# Substitutions in a minibinder against a DPANN-group SRPBCC family protein

The target was an SRPBCC family protein from the DPANN group: MSEKWPITEEGSLIIRQDSPVNFKELHKSLYTWAQENKYFFNEKGYVEKSKSHGKEFTIGWEFERKVNDFIKFNIEIEIWAHSMNPIEKDPSLLKGWIEIVVDSEMEMDWQNHWETNPIFKFLRKMHIYYLKKQYFLNYAGKCWEDTYGLHALIKSKLNQFSLF

The starting design was an 82-residue, three-helix minibinder: MTEEEFRAKLRKYIAELKEGQRIYRSAMRDHDENFPGADERFKRYADRVDRGFDEFIRRLEEGLAEGMTEEEADEIIDEYTN

The two are predicted to dock like this:
């Protein structure tokens, strides 16, 4: 079994605001970011419902980067939006309540070669845990940088949408 | 357990050690590329682990070639795992 380590504390990277958004343009920006940062980007779900007070959205985006044979970064974005209505000035923008959650984790031994391999006792005797901790901290730092970069990009795009 | 069964199990064990070492070397190579100013202590421990793989594998392979008994193989494995 591979080891998964949360990089963000659950619920720590949340954006909550009443603001305009163009979800298509947001998606394009995130796709571009993923390509630039070597992530596979996938939309897990997209649900749009019309309600009496405006549109409701539930959107899931996931990012995966197989950094090497041992390390994988996983980032997830979940979007909840409600009371979303077009604005007169620009009908491509929907304004309403938005909640965006960014979570990430780092996976070690994502191919599950070491934990299920009979050499585990050998690695323990060689004090592999010291090397694993140092290795983990180095790569965890890179995953943190990616996660906060993505969060900052989202905030930047939301601010751009609000300049009108 | 027959001699043939023992030798087959030992060959499989050695193959698993070699695959573990391959992945270890790949992970360390990537680390060197991404963190070129790594602590000298880290580098020494990393080298020690790699040499440990080499010695463990070498002793088992030499034993296999020389007709090592299951008891002798167990002693080597115990030395490197306990």
């Amino acid at each position: 079994m591979s080891e998964k380590w949360p990089i963000t504390e659950e619920g720590s990277l949340i954006i909550r605001q009443d603001s305009p958004v163009n979800f298509k343009e947001l998606h394009k920006s995130l796709y571009t970011w993923a390509q630039e940062n070597k992530y596979f980007f996938n939309e897990k779900g997209y649900v749009e419902k019309s309600k009496s007070h405006g549109k409701e959205f539930t959107i899931g985006w996931e990012f995966e980067r197989k950094v090497n044979d041992f390390i994988k970064f996983n980032i997830e974005i979940e979007i909840w939006a409600h009371s979303m209505n077009p604005i007169e000035k620009d009908p491509s923008l929907l304004k309403g309540w938005i909640e965006i959650v960014v979570d990430s984790e780092m996976e070690m031994d994502w191919q599950n070669h070491w934990e299920t391999n009979p050499i585990f006792k050998f690695l323990r005797k060689m004090h592999i845990y010291y090397l694993k901790k140092q290795y983990f901290l180095n790569y965890a730092g890179k995953c943190w940088e990616d996660t906060y970069g993505l969060h900052a990009l989202i905030k930047s795009k939301l601010n751009q949408f609000s300049l009108f | 357990m027959t001699e043939e069964e023992f030798r087959a199990k030992l060959r499989k064990y050695i193959a698993e050690l070699k695959e573990g070492q391959r992945i270890y070397r790949s992970a360390m190579r990537d680390h060197d590329e991404n963190f070129p100013g790594a602590d000298e202590r880290f580098k020494r421990y990393a080298d020690r682990v790699d040499r440990g793989f080499d010695e463990f594998i070498r002793r088992l392979e030499e034993g296999l070639a020389e007709g090592m008994t299951e008891e002798e193989a167990d002693e080597i494995i115990d030395e490197y795992t306990n």

The target site comprised a loop, V67 to F70, and a largely helical stretch, H113 to K142, rich in aromatic and aliphatic side chains. Binder helix 1 met both, helix 2 lay along the stretch, and helix 3 ended beside target K121, F122 and K125. All structures and effects on binding were computed, and none was tested experimentally.

Candidate 1. Y45E+F56R replaced two helix 2 aromatics, Y45 against target Y130 and L131, and F56 against target F122. The pair was predicted to hurt binding badly, leaving the starting design as the incumbent, or best so far. No reliable pose emerged. Placing charges against nonpolar surfaces was probably costly, though neither substitution could be blamed alone.

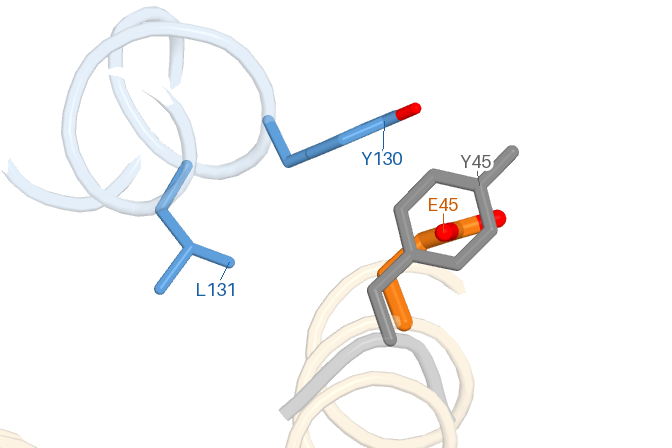
Y45E beside target Y130 and L131, with the old side chain gray, the new one orange and target residues blue. Only one of the repeated predictions is pictured each time, with dashes for its possible hydrogen bonds; the text counts only contacts that most of the models share.

Candidate 2. D30W replaced a helix 1 aspartate that hydrogen-bonded to target N68 and Y139. It sharply lowered predicted affinity, and the binder could not be placed with confidence. The indole may have been too bulky to preserve those polar contacts.

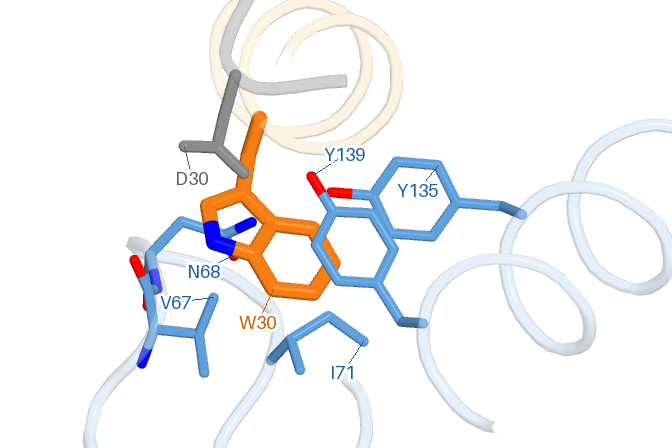
D30W laid onto the incumbent's pose, near target V67, N68 and Y139.

Candidate 3. D30I exchanged the same aspartate for a branched hydrocarbon. Relative to the incumbent, it greatly weakened the modelled association, again without a dependable pose. Isoleucine's side chain cannot hydrogen-bond, suggesting that polarity mattered here as well as size.

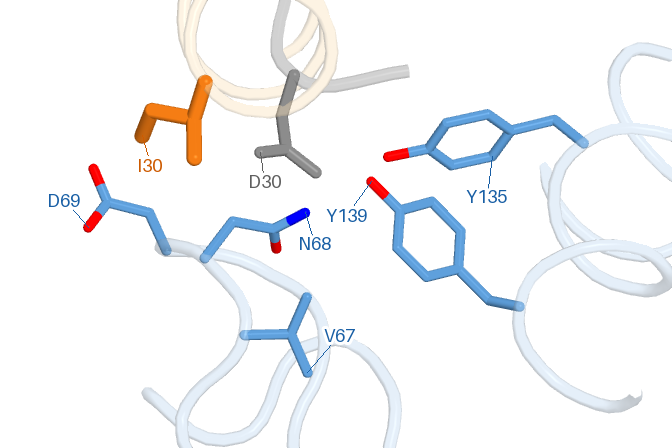
D30I near target V67, N68, D69 and Y139.

Candidate 4. Y45Q put an amide in place of the ring resting on target Y130 and L131. It was predicted to help binding and was carried forward. Q45 still lay against target L131 and hydrogen-bonded to its backbone, while binder D39 came against target Y130. A slimmer, polar side chain may have suited this exposed backbone, although a few contacts elsewhere were lost.

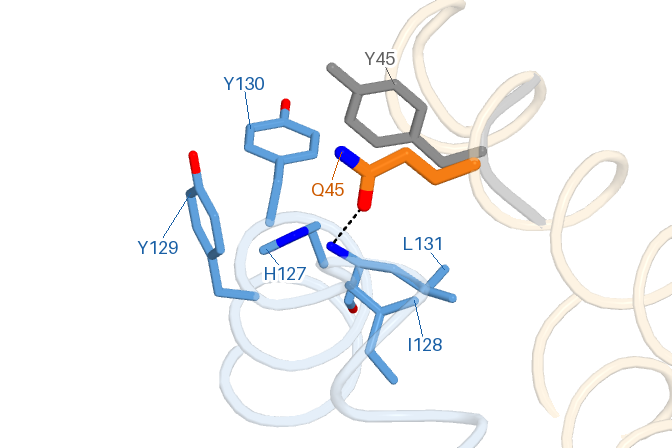
Y45Q beside target residues H127 to L131.

Candidate 5. Q45M replaced the glutamine bonded to the target L131 backbone with a nonpolar side chain of similar length. Computed affinity fell, so Q45 stayed. Methionine touched target H127, Y130 and L131, but the hydrogen bond disappeared and binder D39 left target Y130. Nonpolar packing apparently did not compensate.

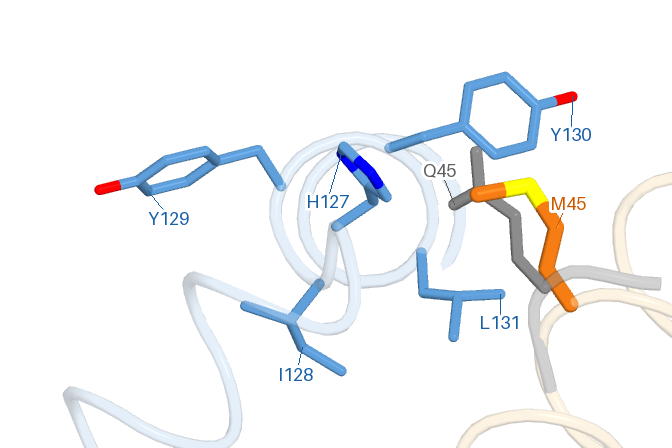
Q45M beside target residues H127 to L131.

Candidate 6. D30H+F53M changed the aspartate bonded to target N68 and Y139, and a helix 2 phenylalanine against target F122. The pair strengthened the predicted association, and both joined the incumbent. H30 kept the bond to target Y139, nestled against V67 and N68, and bonded to the V67 backbone. M53 reached target I119 as well as F122, while binder R22 lost its salt bridge to target D69. Histidine plausibly combined packing with polarity in a ring smaller than tryptophan's, but its contribution was not isolated.

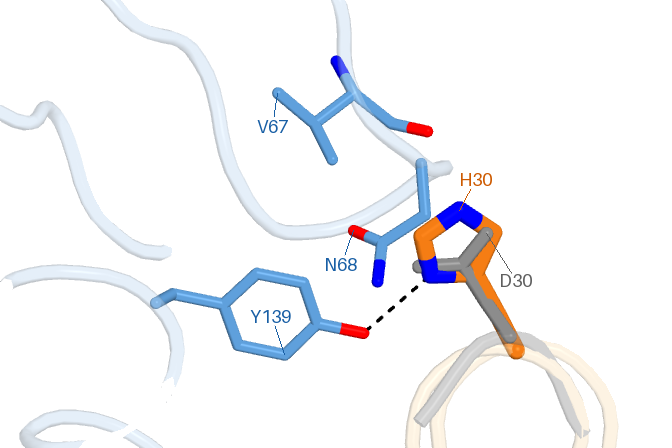
D30H with target V67, N68 and Y139.

Candidate 7. D32N+Q45E altered a helix 1 aspartate with no lasting target contact and the glutamine against target I128 and L131. Predicted binding hardly changed, and neither was kept. N32 stayed clear of the target, while E45 only grazed target Y130 and L131. The backbone hydrogen bond from position 45 thus seemed dispensable in this setting.

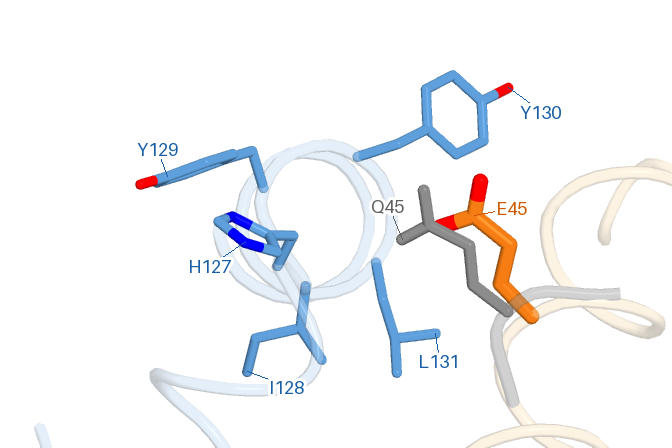
Q45E beside target residues H127 to L131.

Candidate 8. E79K reversed the charge of a helix 3 residue whose backbone hydrogen-bonded to target K125. Expected affinity stayed about level, and the incumbent stood. K79 made the same bond, which presumably depended little on the side chain.

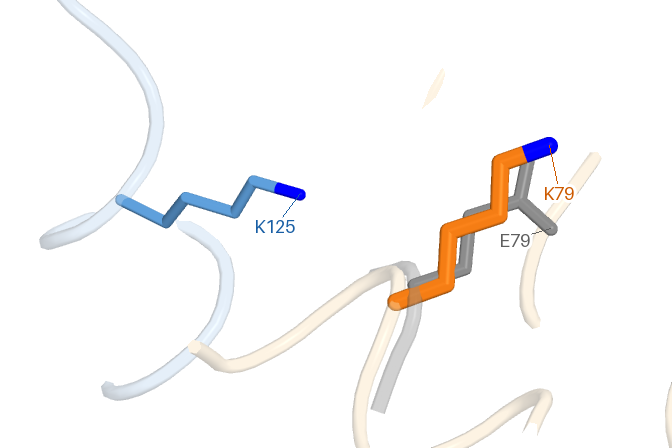
E79K with target K125.

Candidate 9. T81W enlarged a helix 3 threonine that leaned on target K121. The modelled association was far weaker than the incumbent's, with no trustworthy pose. The end of the helix may have lacked room for an indole.

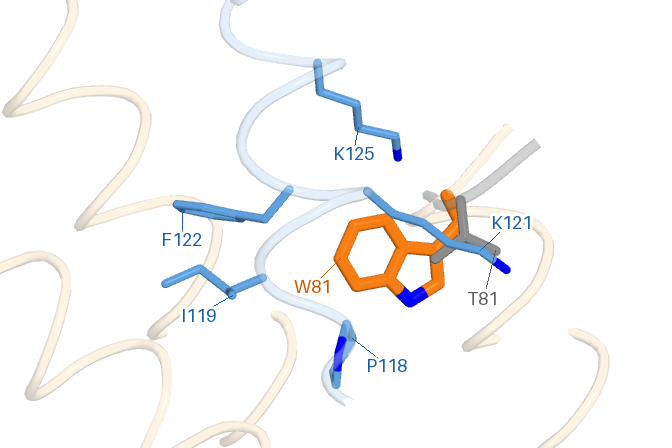
T81W near target P118, K121, F122 and K125.

Candidate 10. A27T replaced a helix 1 alanine whose backbone hydrogen-bonded to target Y135. It helped predicted binding and entered the incumbent. T27 settled against target N68, D69 and F70, and neighbouring binder S26 gained a hydrogen bond to target D69. The modest extra volume probably filled a gap beside this loop.

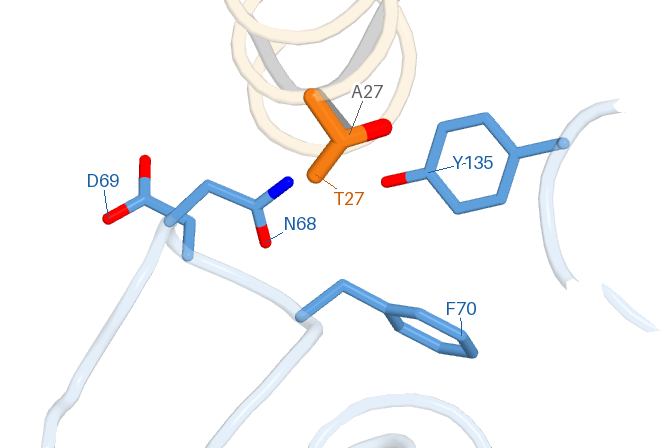
A27T with target N68, D69, F70 and Y135.

Candidate 11. I23T+D39F changed a helix 1 isoleucine against target H113 and W114, and a loop aspartate hydrogen-bonded to target Y130. Together they lowered computed affinity steeply and left no convincing pose. Reduced nonpolar packing, the missing hydrogen bond or both could have been responsible.

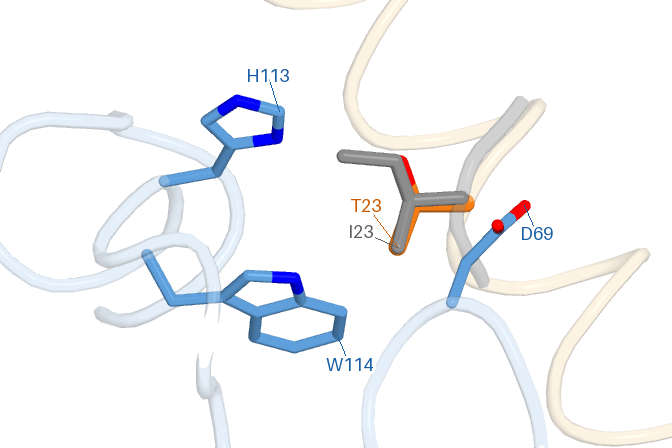
I23T laid onto the incumbent's pose, near target D69, H113 and W114.

Candidate 12. R41E reversed the charge of a helix 2 arginine lying against target Y130. It did not appreciably alter the predicted association, so R41 remained. Glutamate touched the same ring, suggesting that charge mattered little to this contact.

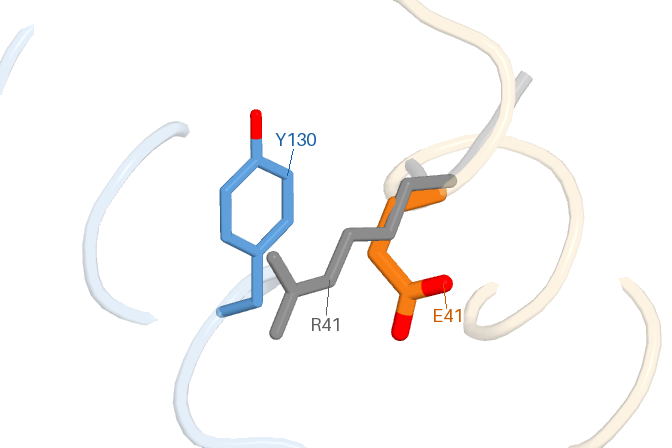
R41E with target Y130.

Candidate 13. T27Y+F42W enlarged both the threonine against target N68, D69 and F70 and a helix 2 phenylalanine against target Y130, L131 and Q134. The pair was expected to hurt binding severely, and its placement was uncertain. Crowding at either position was a plausible cause.

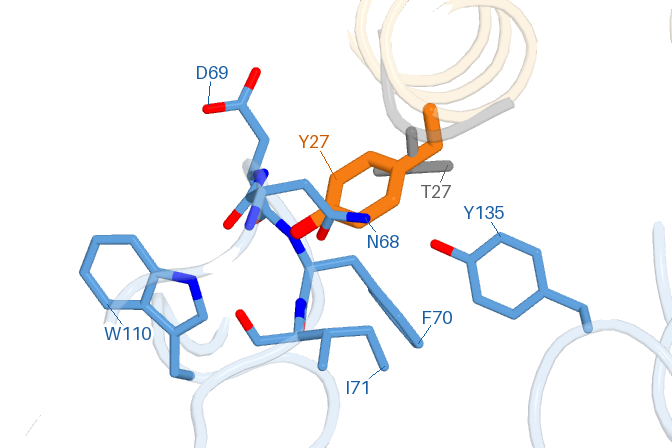
T27Y laid onto the incumbent's pose, near target N68, D69, F70 and Y135.

Candidate 14. F42L removed the ring that met target Y130, L131 and Q134. Predicted affinity dropped far below the incumbent's. Leucine reached only target L131, and binder D39 lost its hold on target Y130. The broad phenyl ring probably both covered this patch and supported the adjacent binder loop.

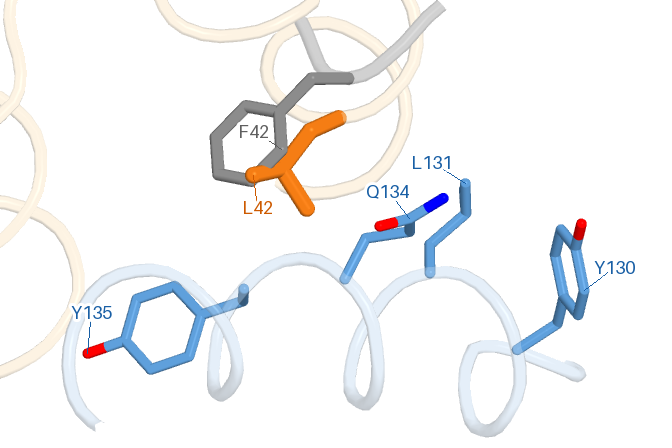
F42L with target Y130, L131, Q134 and Y135.

Candidate 15. D39S shortened the loop aspartate that touched and hydrogen-bonded to target Y130. It greatly weakened the computed association. Serine scarcely reached that tyrosine, and binder Q45, R48 and V49 lost contacts with target I128, M126 and L123, respectively. Aspartate's reach and charge may have helped seat helix 2.

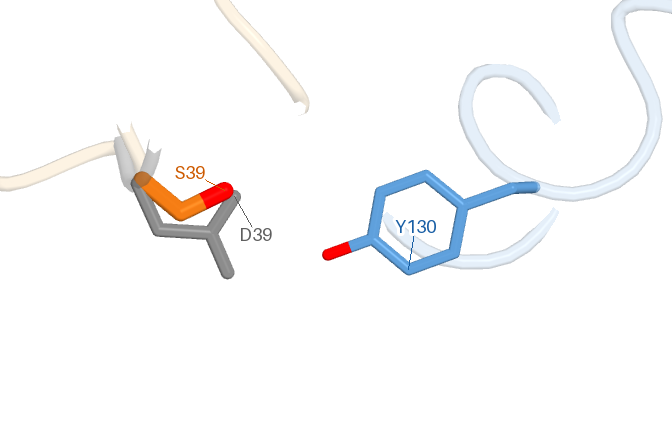
D39S with target Y130.

Candidate 16. Y13R+N82M replaced a helix 1 tyrosine against target P118 and the terminal asparagine, whose backbone bonded to target K125. Predicted binding suffered heavily. R13 still met target P118, but M82 only brushed K125, while binder I23 gained contacts with target D69 and F70. Losing the ring, the terminal bond or both may have outweighed those gains.

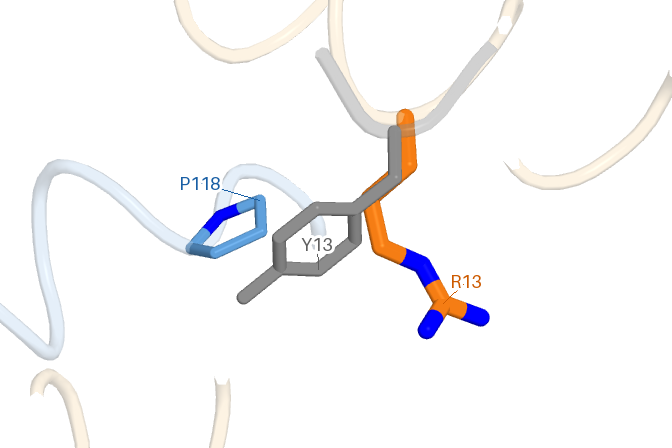
Y13R with target P118.

Candidate 17. Y13L swapped the tyrosine on target P118 for an aliphatic side chain. It lowered modelled affinity and was not kept. Leucine still touched the proline, though binder Y24 lost contact with target L123. Aromatic rings often stack well on proline, which could explain why neither candidate lacking Y13 matched the incumbent.

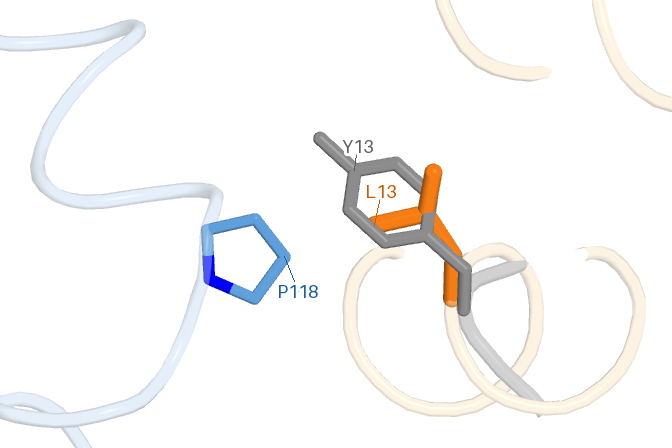
Y13L with target P118.

The best design carried A27T+D30H+Y45Q+F53M and was predicted to bind far better than the start, with a confidently modelled interface: MTEEEFRAKLRKYIAELKEGQRIYRSTMRHHDENFPGADERFKRQADRVDRGMDEFIRRLEEGLAEGMTEEEADEIIDEYTN

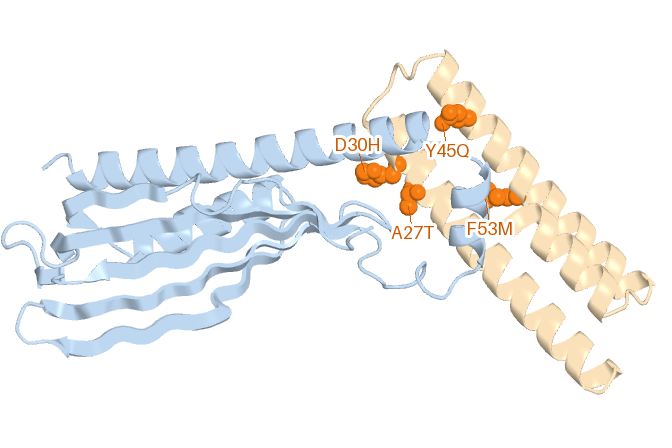
The final complex, with the target pale blue, the binder pale orange and side chains that differ from the start as orange spheres.

On helix 1, the predictions favored a small side chain such as threonine at position 27, against target N68 to F70, and a compact hydrogen-bonding one at 30, between target V67 and Y139. They also favored an aromatic at 13, over target P118. Farther along the binder, they preferred aspartate at 39 and phenylalanine at 42 around target Y130, and polar glutamine over tyrosine or methionine at 45. Methionine at 53 covered target I119 and F122, though it was assessed only together with H30.

Binder I23, Y24, M28, H31, F35 and F56 also lined the modelled interface but were never varied alone, while positions 41 and 79 tolerated charge reversal. The predictions argued against tryptophan at 30 or 81, isoleucine at 30, and trimming the side chains at 13, 39 or 42. They also disfavored charging 45 and 56 together, or enlarging 27 and 42 together.